The glycine cleavage system H protein poses a mixed chemical problem: at this site, exposed hydrophobic side chains sit among acidic ones, which are costly to strip of water. The binder is an 82-residue minibinder that meets this surface with two helices.

Target sequence: MSLPKDLLYTEEHEWVKADDGSYVIGITDFAQDQLGDIVFVELPEVGDTVTKGDSIGSIESVKTVSDFYAPVTGKVVAVNETLEDEPELINSNPYDTGWILKLEEVEEADVKALLSSDDYEKVLD

Starting binder: MSRRERIEAELEAYIYRLGKAVRRVRRRILRRIRRRLKREARREGWSKAEFKRRFRKEKRKVNAELLKVYIRLVAAEARALA

The structures and the effect of every sequence change are computed, not measured. Each trial is compared with the parent, the best design so far, and substitutions always refer to the binder.

## Trial 1

Problem: Is L67I a predicted gain, loss, or wash?

Solution: A gain, and it is carried forward. On helix 2, isoleucine rests against target Val39 and Phe40 just as leucine does, so its branching may simply fit better. Target Glu42 also changes partners, leaving binder Arg56 for Arg26 and Asn63.

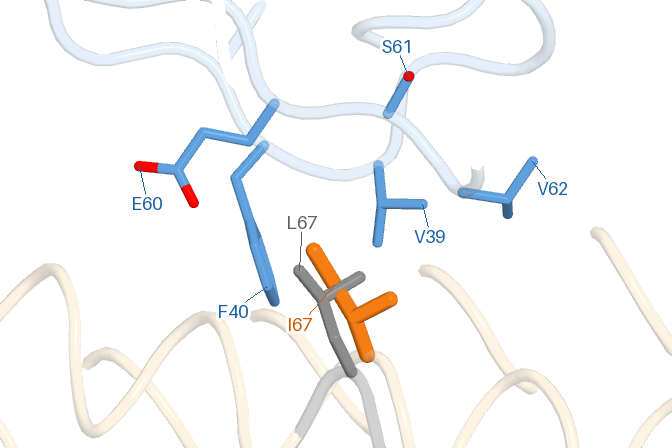
L67I, with the old side chain gray, the new one orange, and target residues including Val39 and Phe40 blue. These views use one predicted model apiece and draw its polar contacts as dashes; the text goes by what most predictions agree on, which may be fewer bonds.

## Trial 2

Problem: What is the verdict on R60M+I67L?

Solution: Very unfavorable, with much weaker predicted binding. The pair removes binder Arg60's salt bridge to target Asp67 and undoes the previous gain. No reliable pose emerges, suggesting a cost beyond the return to leucine.

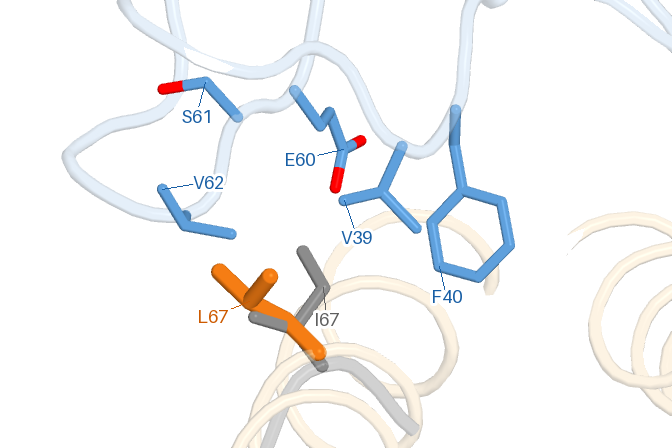
I67L laid onto the parent's pose, beside target Val39 and Phe40.

## Trial 3

Problem: Is R23V+R26H expected to improve binding, or is it a liability?

Solution: It is a severe liability. In the parent, binder Arg23 on helix 1 hydrogen-bonds to the backbone of target Val39 and Asp85, lies against Phe40 and Pro87, and pairs with Glu88. Valine has neither the reach nor the polar groups for this. Binder Arg26, a partner of target Glu42, is replaced too, and the variant cannot be placed reliably, so blame remains unassigned.

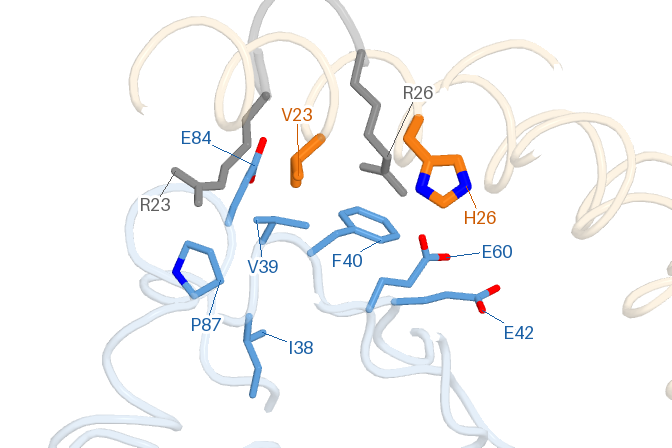
R23V+R26H near target Val39, Phe40, Glu42 and Pro87.

## Trial 4

Problem: How does R23E+R34H look for binding?

Solution: Poor; predicted binding deteriorates sharply. Binder Arg34 has no steady contact in the parent, whereas R23E would bring a negative charge toward target Glu88 and backbone oxygens. That reversal is the likelier cause, though the pose is uncertain.

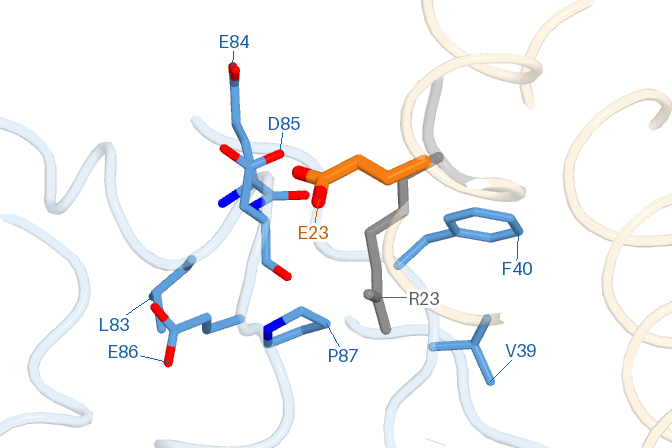
R23E laid onto the parent's pose, near target Val39, Phe40 and Asp85.

## Trial 5

Problem: A quick check on K59L: gain, loss, or wash?

Solution: A large predicted loss. Binder Lys59, on helix 2, lies along target Glu42 and forms a salt bridge with it. Leucine offers hydrocarbon without charge and yields no dependable pose, suggesting that the charge matters.

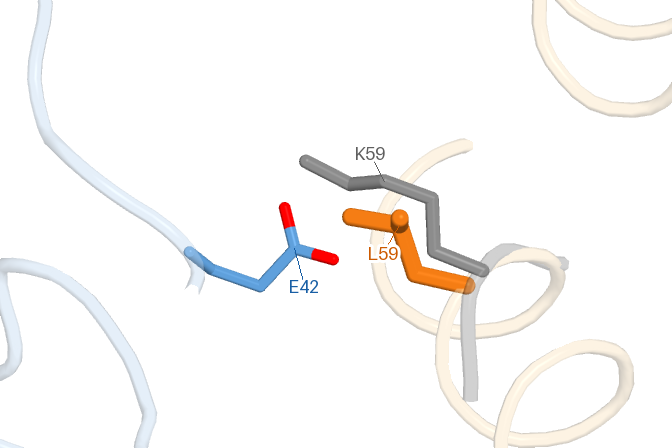
K59L laid onto the parent's pose, beside target Glu42.

## Trial 6

Problem: What is the binding verdict on K20R?

Solution: Indifferent, with no real change predicted. Binder Lys20 only grazes target Asp85, while arginine hydrogen-bonds to its backbone and pairs with target Glu88. The added contacts bring no evident benefit, and the parent keeps lysine.

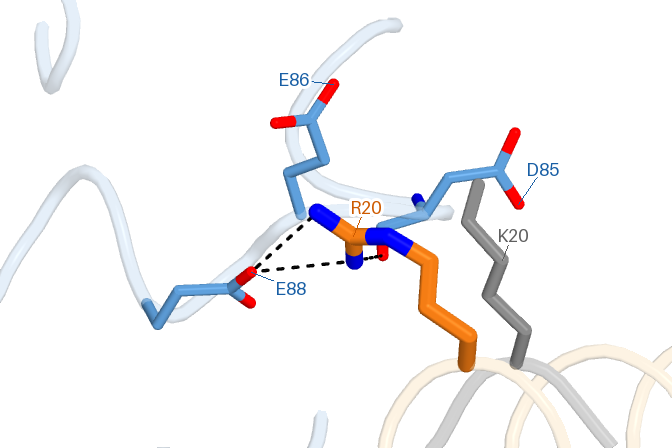
K20R beside target Asp85, Glu86 and Glu88.

## Trial 7

Problem: Does L30K improve binding, or is it a liability?

Solution: It greatly improves predicted binding and joins the parent. Binder Leu30, on helix 1, has no steady partner, but lysine forms salt bridges with target Glu42 and Glu84, apparently putting an idle position to work. Binder Arg26 also gains a hydrogen bond to the backbone of target Val41, and binder Arg34 pairs with target Glu45.

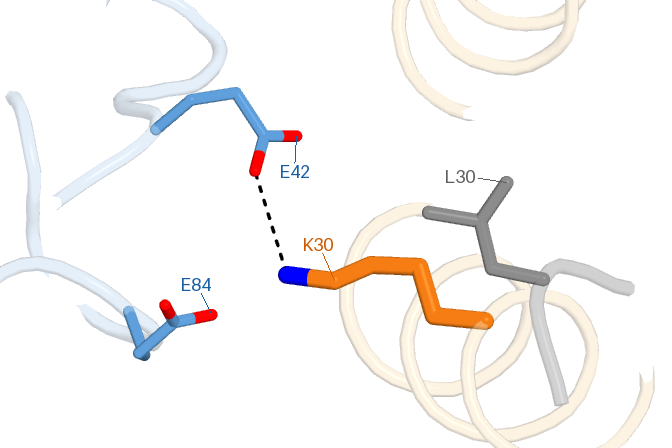
L30K with target Glu42 and Glu84.

## Trial 8

Problem: How does Y16M+R60Y look?

Solution: Poor; modelled binding weakens. Binder position 16 merely brushes target Glu88 with either side chain. R60Y trades a salt bridge with target Asp67 for packing against Ser58, probably the costlier change.

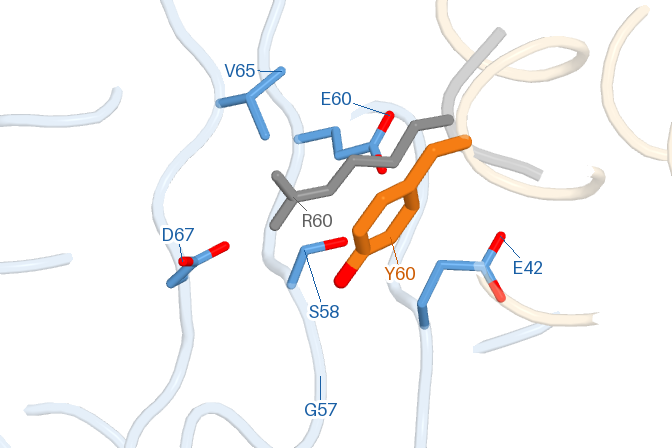
R60Y near target Ser58 and Asp67.

## Trial 9

Problem: Is N63K a gain, a loss, or a wash?

Solution: A large predicted loss. Binder Asn63, on helix 2, nestles against target Phe40 and Glu60 and hydrogen-bonds to Glu42 and Glu60. Lysine leaves the pose unresolved; despite its complementary charge, it may be too long for this spot.

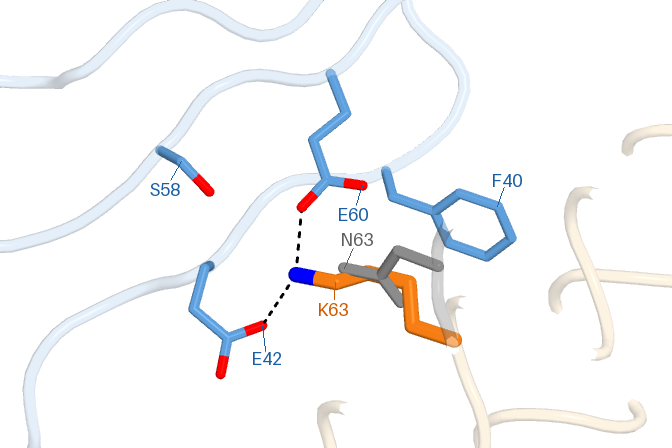
N63K among target Phe40, Glu42 and Glu60.

## Trial 10

Problem: What is the verdict on K30M+K59R?

Solution: Unfavorable, with far weaker computed binding. Binder Arg59 preserves lysine's contacts with target Glu42, but binder Met30 gives up the bridges to target Glu42 and Glu84. Binder Arg26, Arg34 and Lys52 lose polar contacts as well. Trial 7 points to the missing charge at position 30, without clearing K59R.

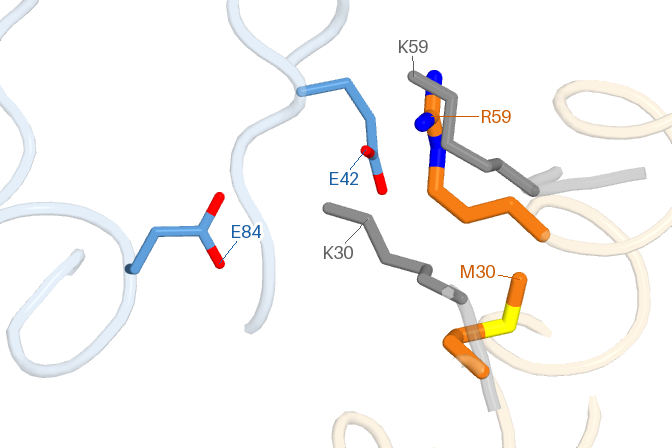
K30M+K59R with target Glu42 and Glu84.

## Trial 11

Problem: Does E5S+K59E help or hurt predicted binding?

Solution: It hurts badly. Binder position 5 has no lasting target contact before or after. Binder Glu59, however, sets an acid beside target Glu42, so attraction turning into repulsion is the probable explanation.

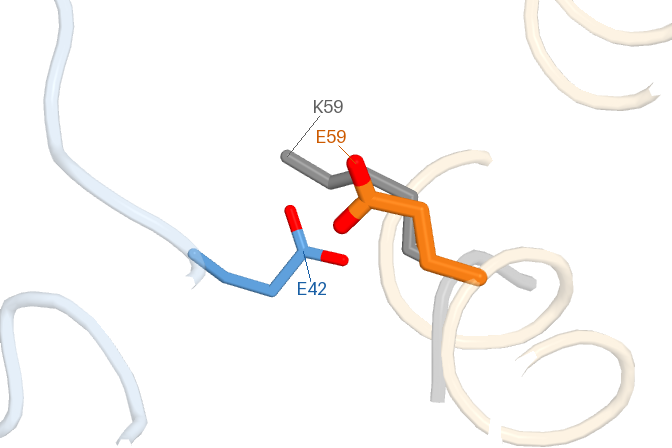
K59E beside target Glu42.

## Trial 12

Problem: How does R26N look for binding?

Solution: Unremarkable, with predicted binding about unchanged, so the parent stands. Asparagine keeps this helix 1 position against target Phe40 but drops arginine's bonds to Val41, Glu42 and Glu84. Binder Lys30 also loses target Glu84. The charge at position 26 seems dispensable, perhaps because other binder residues still engage target Glu42.

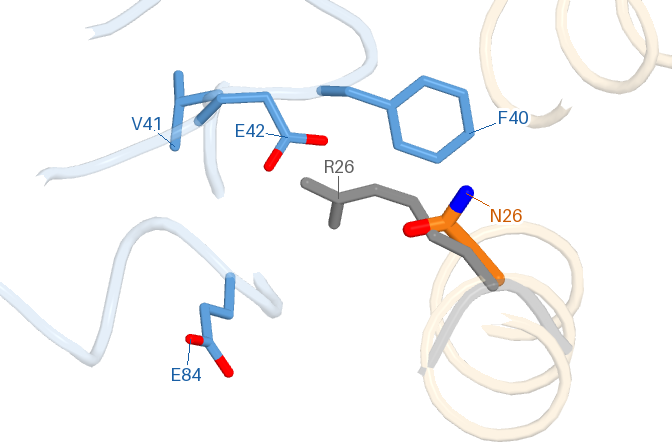
R26N near target Phe40, Val41, Glu42 and Glu84.

## Trial 13

Problem: A quick check on R23Q+R56F: gain, loss, or wash?

Solution: A heavy predicted loss. Glutamine can donate hydrogen bonds but lacks the length and charge of binder Arg23. Phenylalanine cannot reproduce binder Arg56's polar contacts with target Ser55 and Asp67. No trustworthy pose results, and either substitution could be responsible.

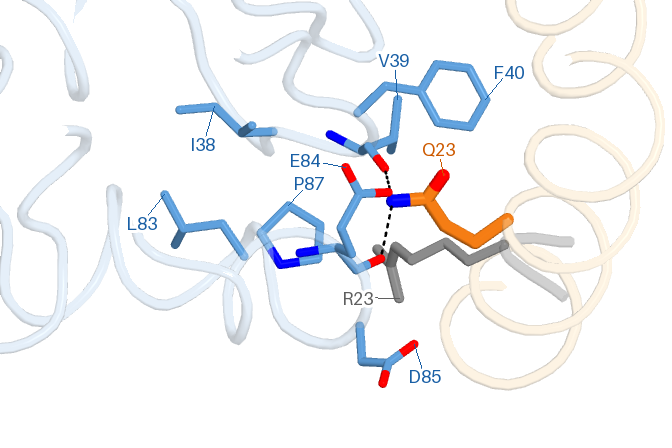
R23Q near target Val39, Phe40, Asp85 and Pro87.

## Trial 14

Problem: What is the binding verdict on R26Y?

Solution: Unfavorable; binding is predicted to be much weaker. Binder Arg26 lies against target Phe40, while the tyrosine variant finds no convincing placement. Since asparagine is tolerated, lost charge is an unlikely cause. A broad, rigid ring may not fit where flexible arginine does.

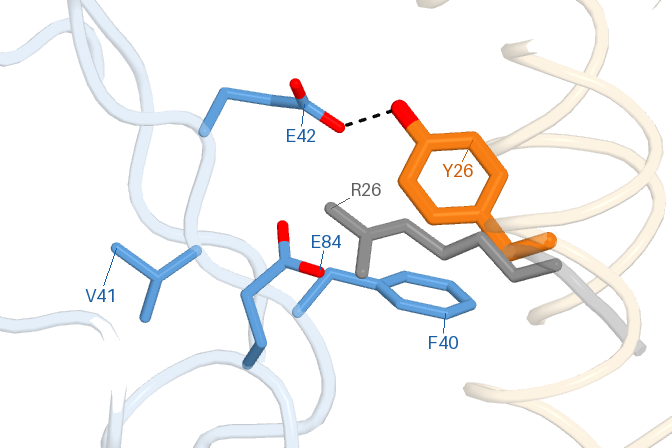
R26Y near target Phe40, Val41 and Glu42.

## Trial 15

Problem: Does I15K+R26Q improve binding, or is it a liability?

Solution: It improves predicted binding, and both substitutions are kept. Binder Lys15 reaches target Asp37 from a previously unengaged helix 1 position. Binder Gln26 stays against target Phe40 and hydrogen-bonds to Glu42 in place of a salt bridge. Among other shifts, binder Lys20 pairs with target Glu86, while binder Arg34 releases target Glu45. Neither substitution can be credited alone.

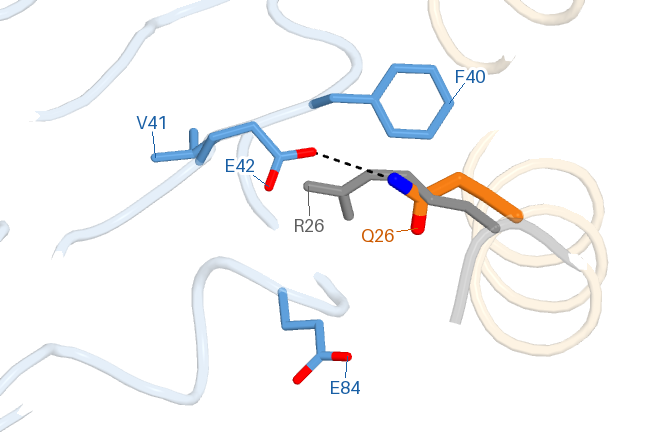
R26Q near target Phe40 and Glu42.

## Trial 16

Problem: How does L66Y look?

Solution: Poor; computed binding falls steeply. Binder Leu66, on helix 2, sits against target Phe40, whereas tyrosine scarcely meets it. The larger ring may unsettle the fit: helix 1 contacts rearrange, and binder Lys20 and Gln26 lose their bonds to target Glu86 and Glu42, respectively.

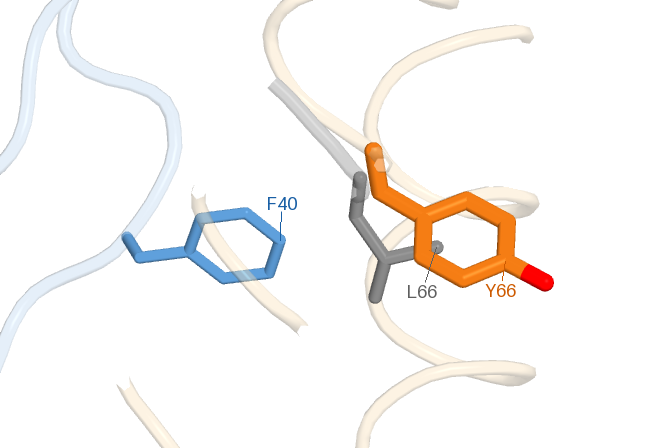
L66Y beside target Phe40.

## Trial 17

Problem: Is N63T+I67Y a gain, a loss, or a wash?

Solution: A large predicted loss. Threonine may be too short to keep binder Asn63's hydrogen bonds to target Glu42 and Glu60, and tyrosine may crowd target Val39 and Phe40 where binder Ile67 fits. Without a reliable pose, both remain conjectures.

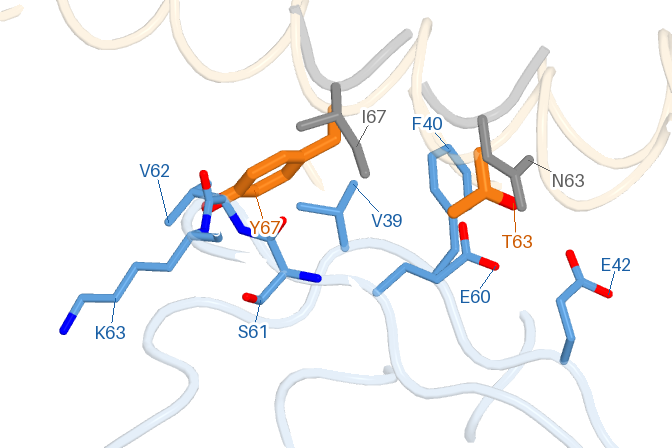
N63T+I67Y laid onto the parent's pose, near target Val39, Phe40, Glu42 and Glu60.

## Trial 18

Problem: What is the verdict on V22I+Q26A?

Solution: Favorable, with stronger predicted binding, and the pair is carried forward. Both helix 1 positions touch target Phe40 before and after. Alanine gives up the hydrogen bond to target Glu42, while binder Tyr16 gains contact with target Glu86. Enlarging one side chain and trimming its neighbor may cradle the ring better, though the contacts do not establish this.

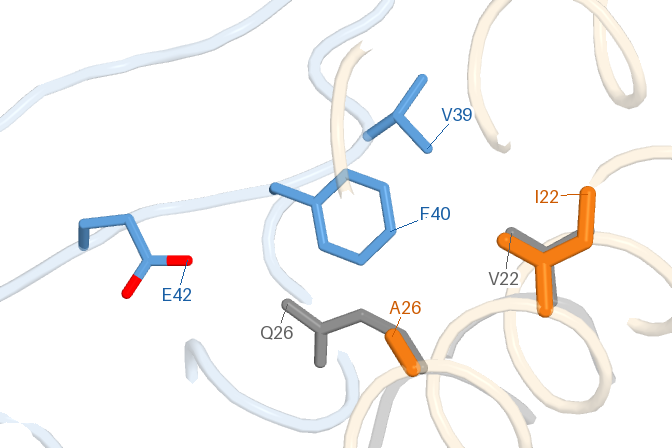
V22I+Q26A near target Val39, Phe40 and Glu42.

## Trial 19

Problem: Is R56E+K59Y expected to improve binding, or is it a liability?

Solution: It is a liability. Binder Glu56 loses arginine's hydrogen bonding to target Ser55, and binder Tyr59 touches target Glu42 without lysine's salt bridge. Both make helix 2 less positive, which plausibly suits this acidic surface less well.

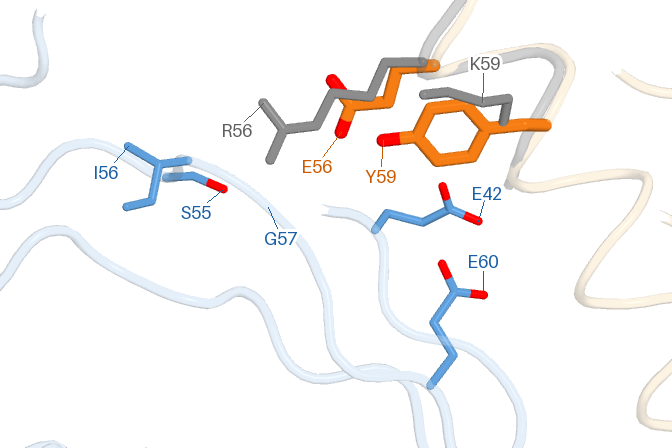
R56E+K59Y near target Glu42 and Ser55.

## What the predictions favor

The best design comes from trial 18. It carries I15K+V22I+R26A+L30K+L67I, has a confidently modelled interface, and is predicted to bind far better than the start.

Final binder: MSRRERIEAELEAYKYRLGKAIRRVARRIKRRIRRRLKREARREGWSKAEFKRRFRKEKRKVNAELIKVYIRLVAAEARALA

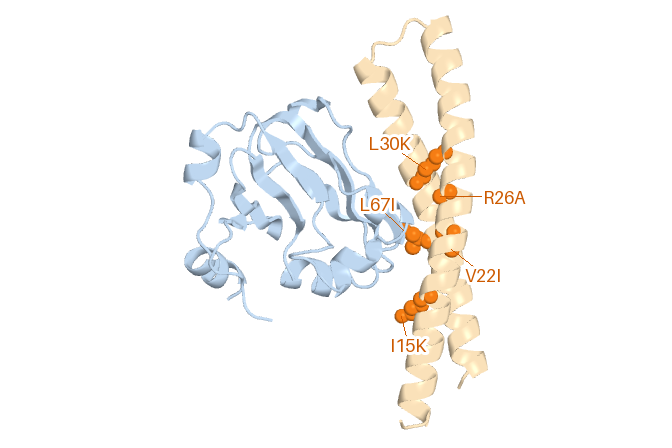
The final complex, with the target pale blue, the binder pale orange, and side chains that differ from the start as orange spheres.

The predictions favor a close aliphatic fit around target Phe40, supplied by binder Ile22, Ala26, Leu66 and Ile67, with binder Tyr70 and Ile71 extending the cover to target Val62. Position 26 accepts several side chains and needs no charge, but tyrosine there or at position 66 fares badly.

Beside this core, they favor specific polar side chains: binder Arg23 for the target backbone at Val39 and Asp85 and the charge of Glu88, and binder Asn63 for target Glu42 and Glu60. Every variant replacing either fares far worse, although Arg23 is only ever changed alongside another residue.

Around the rim, they favor positive charges within reach of acids: binder Lys30 and Lys59 at target Glu42 and, on less direct evidence, binder Lys15 at target Asp37 and binder Arg60 at target Asp67. They disfavor neutralizing or reversing such charges, putting lysine at position 63, and crowding target Phe40 with aromatic rings.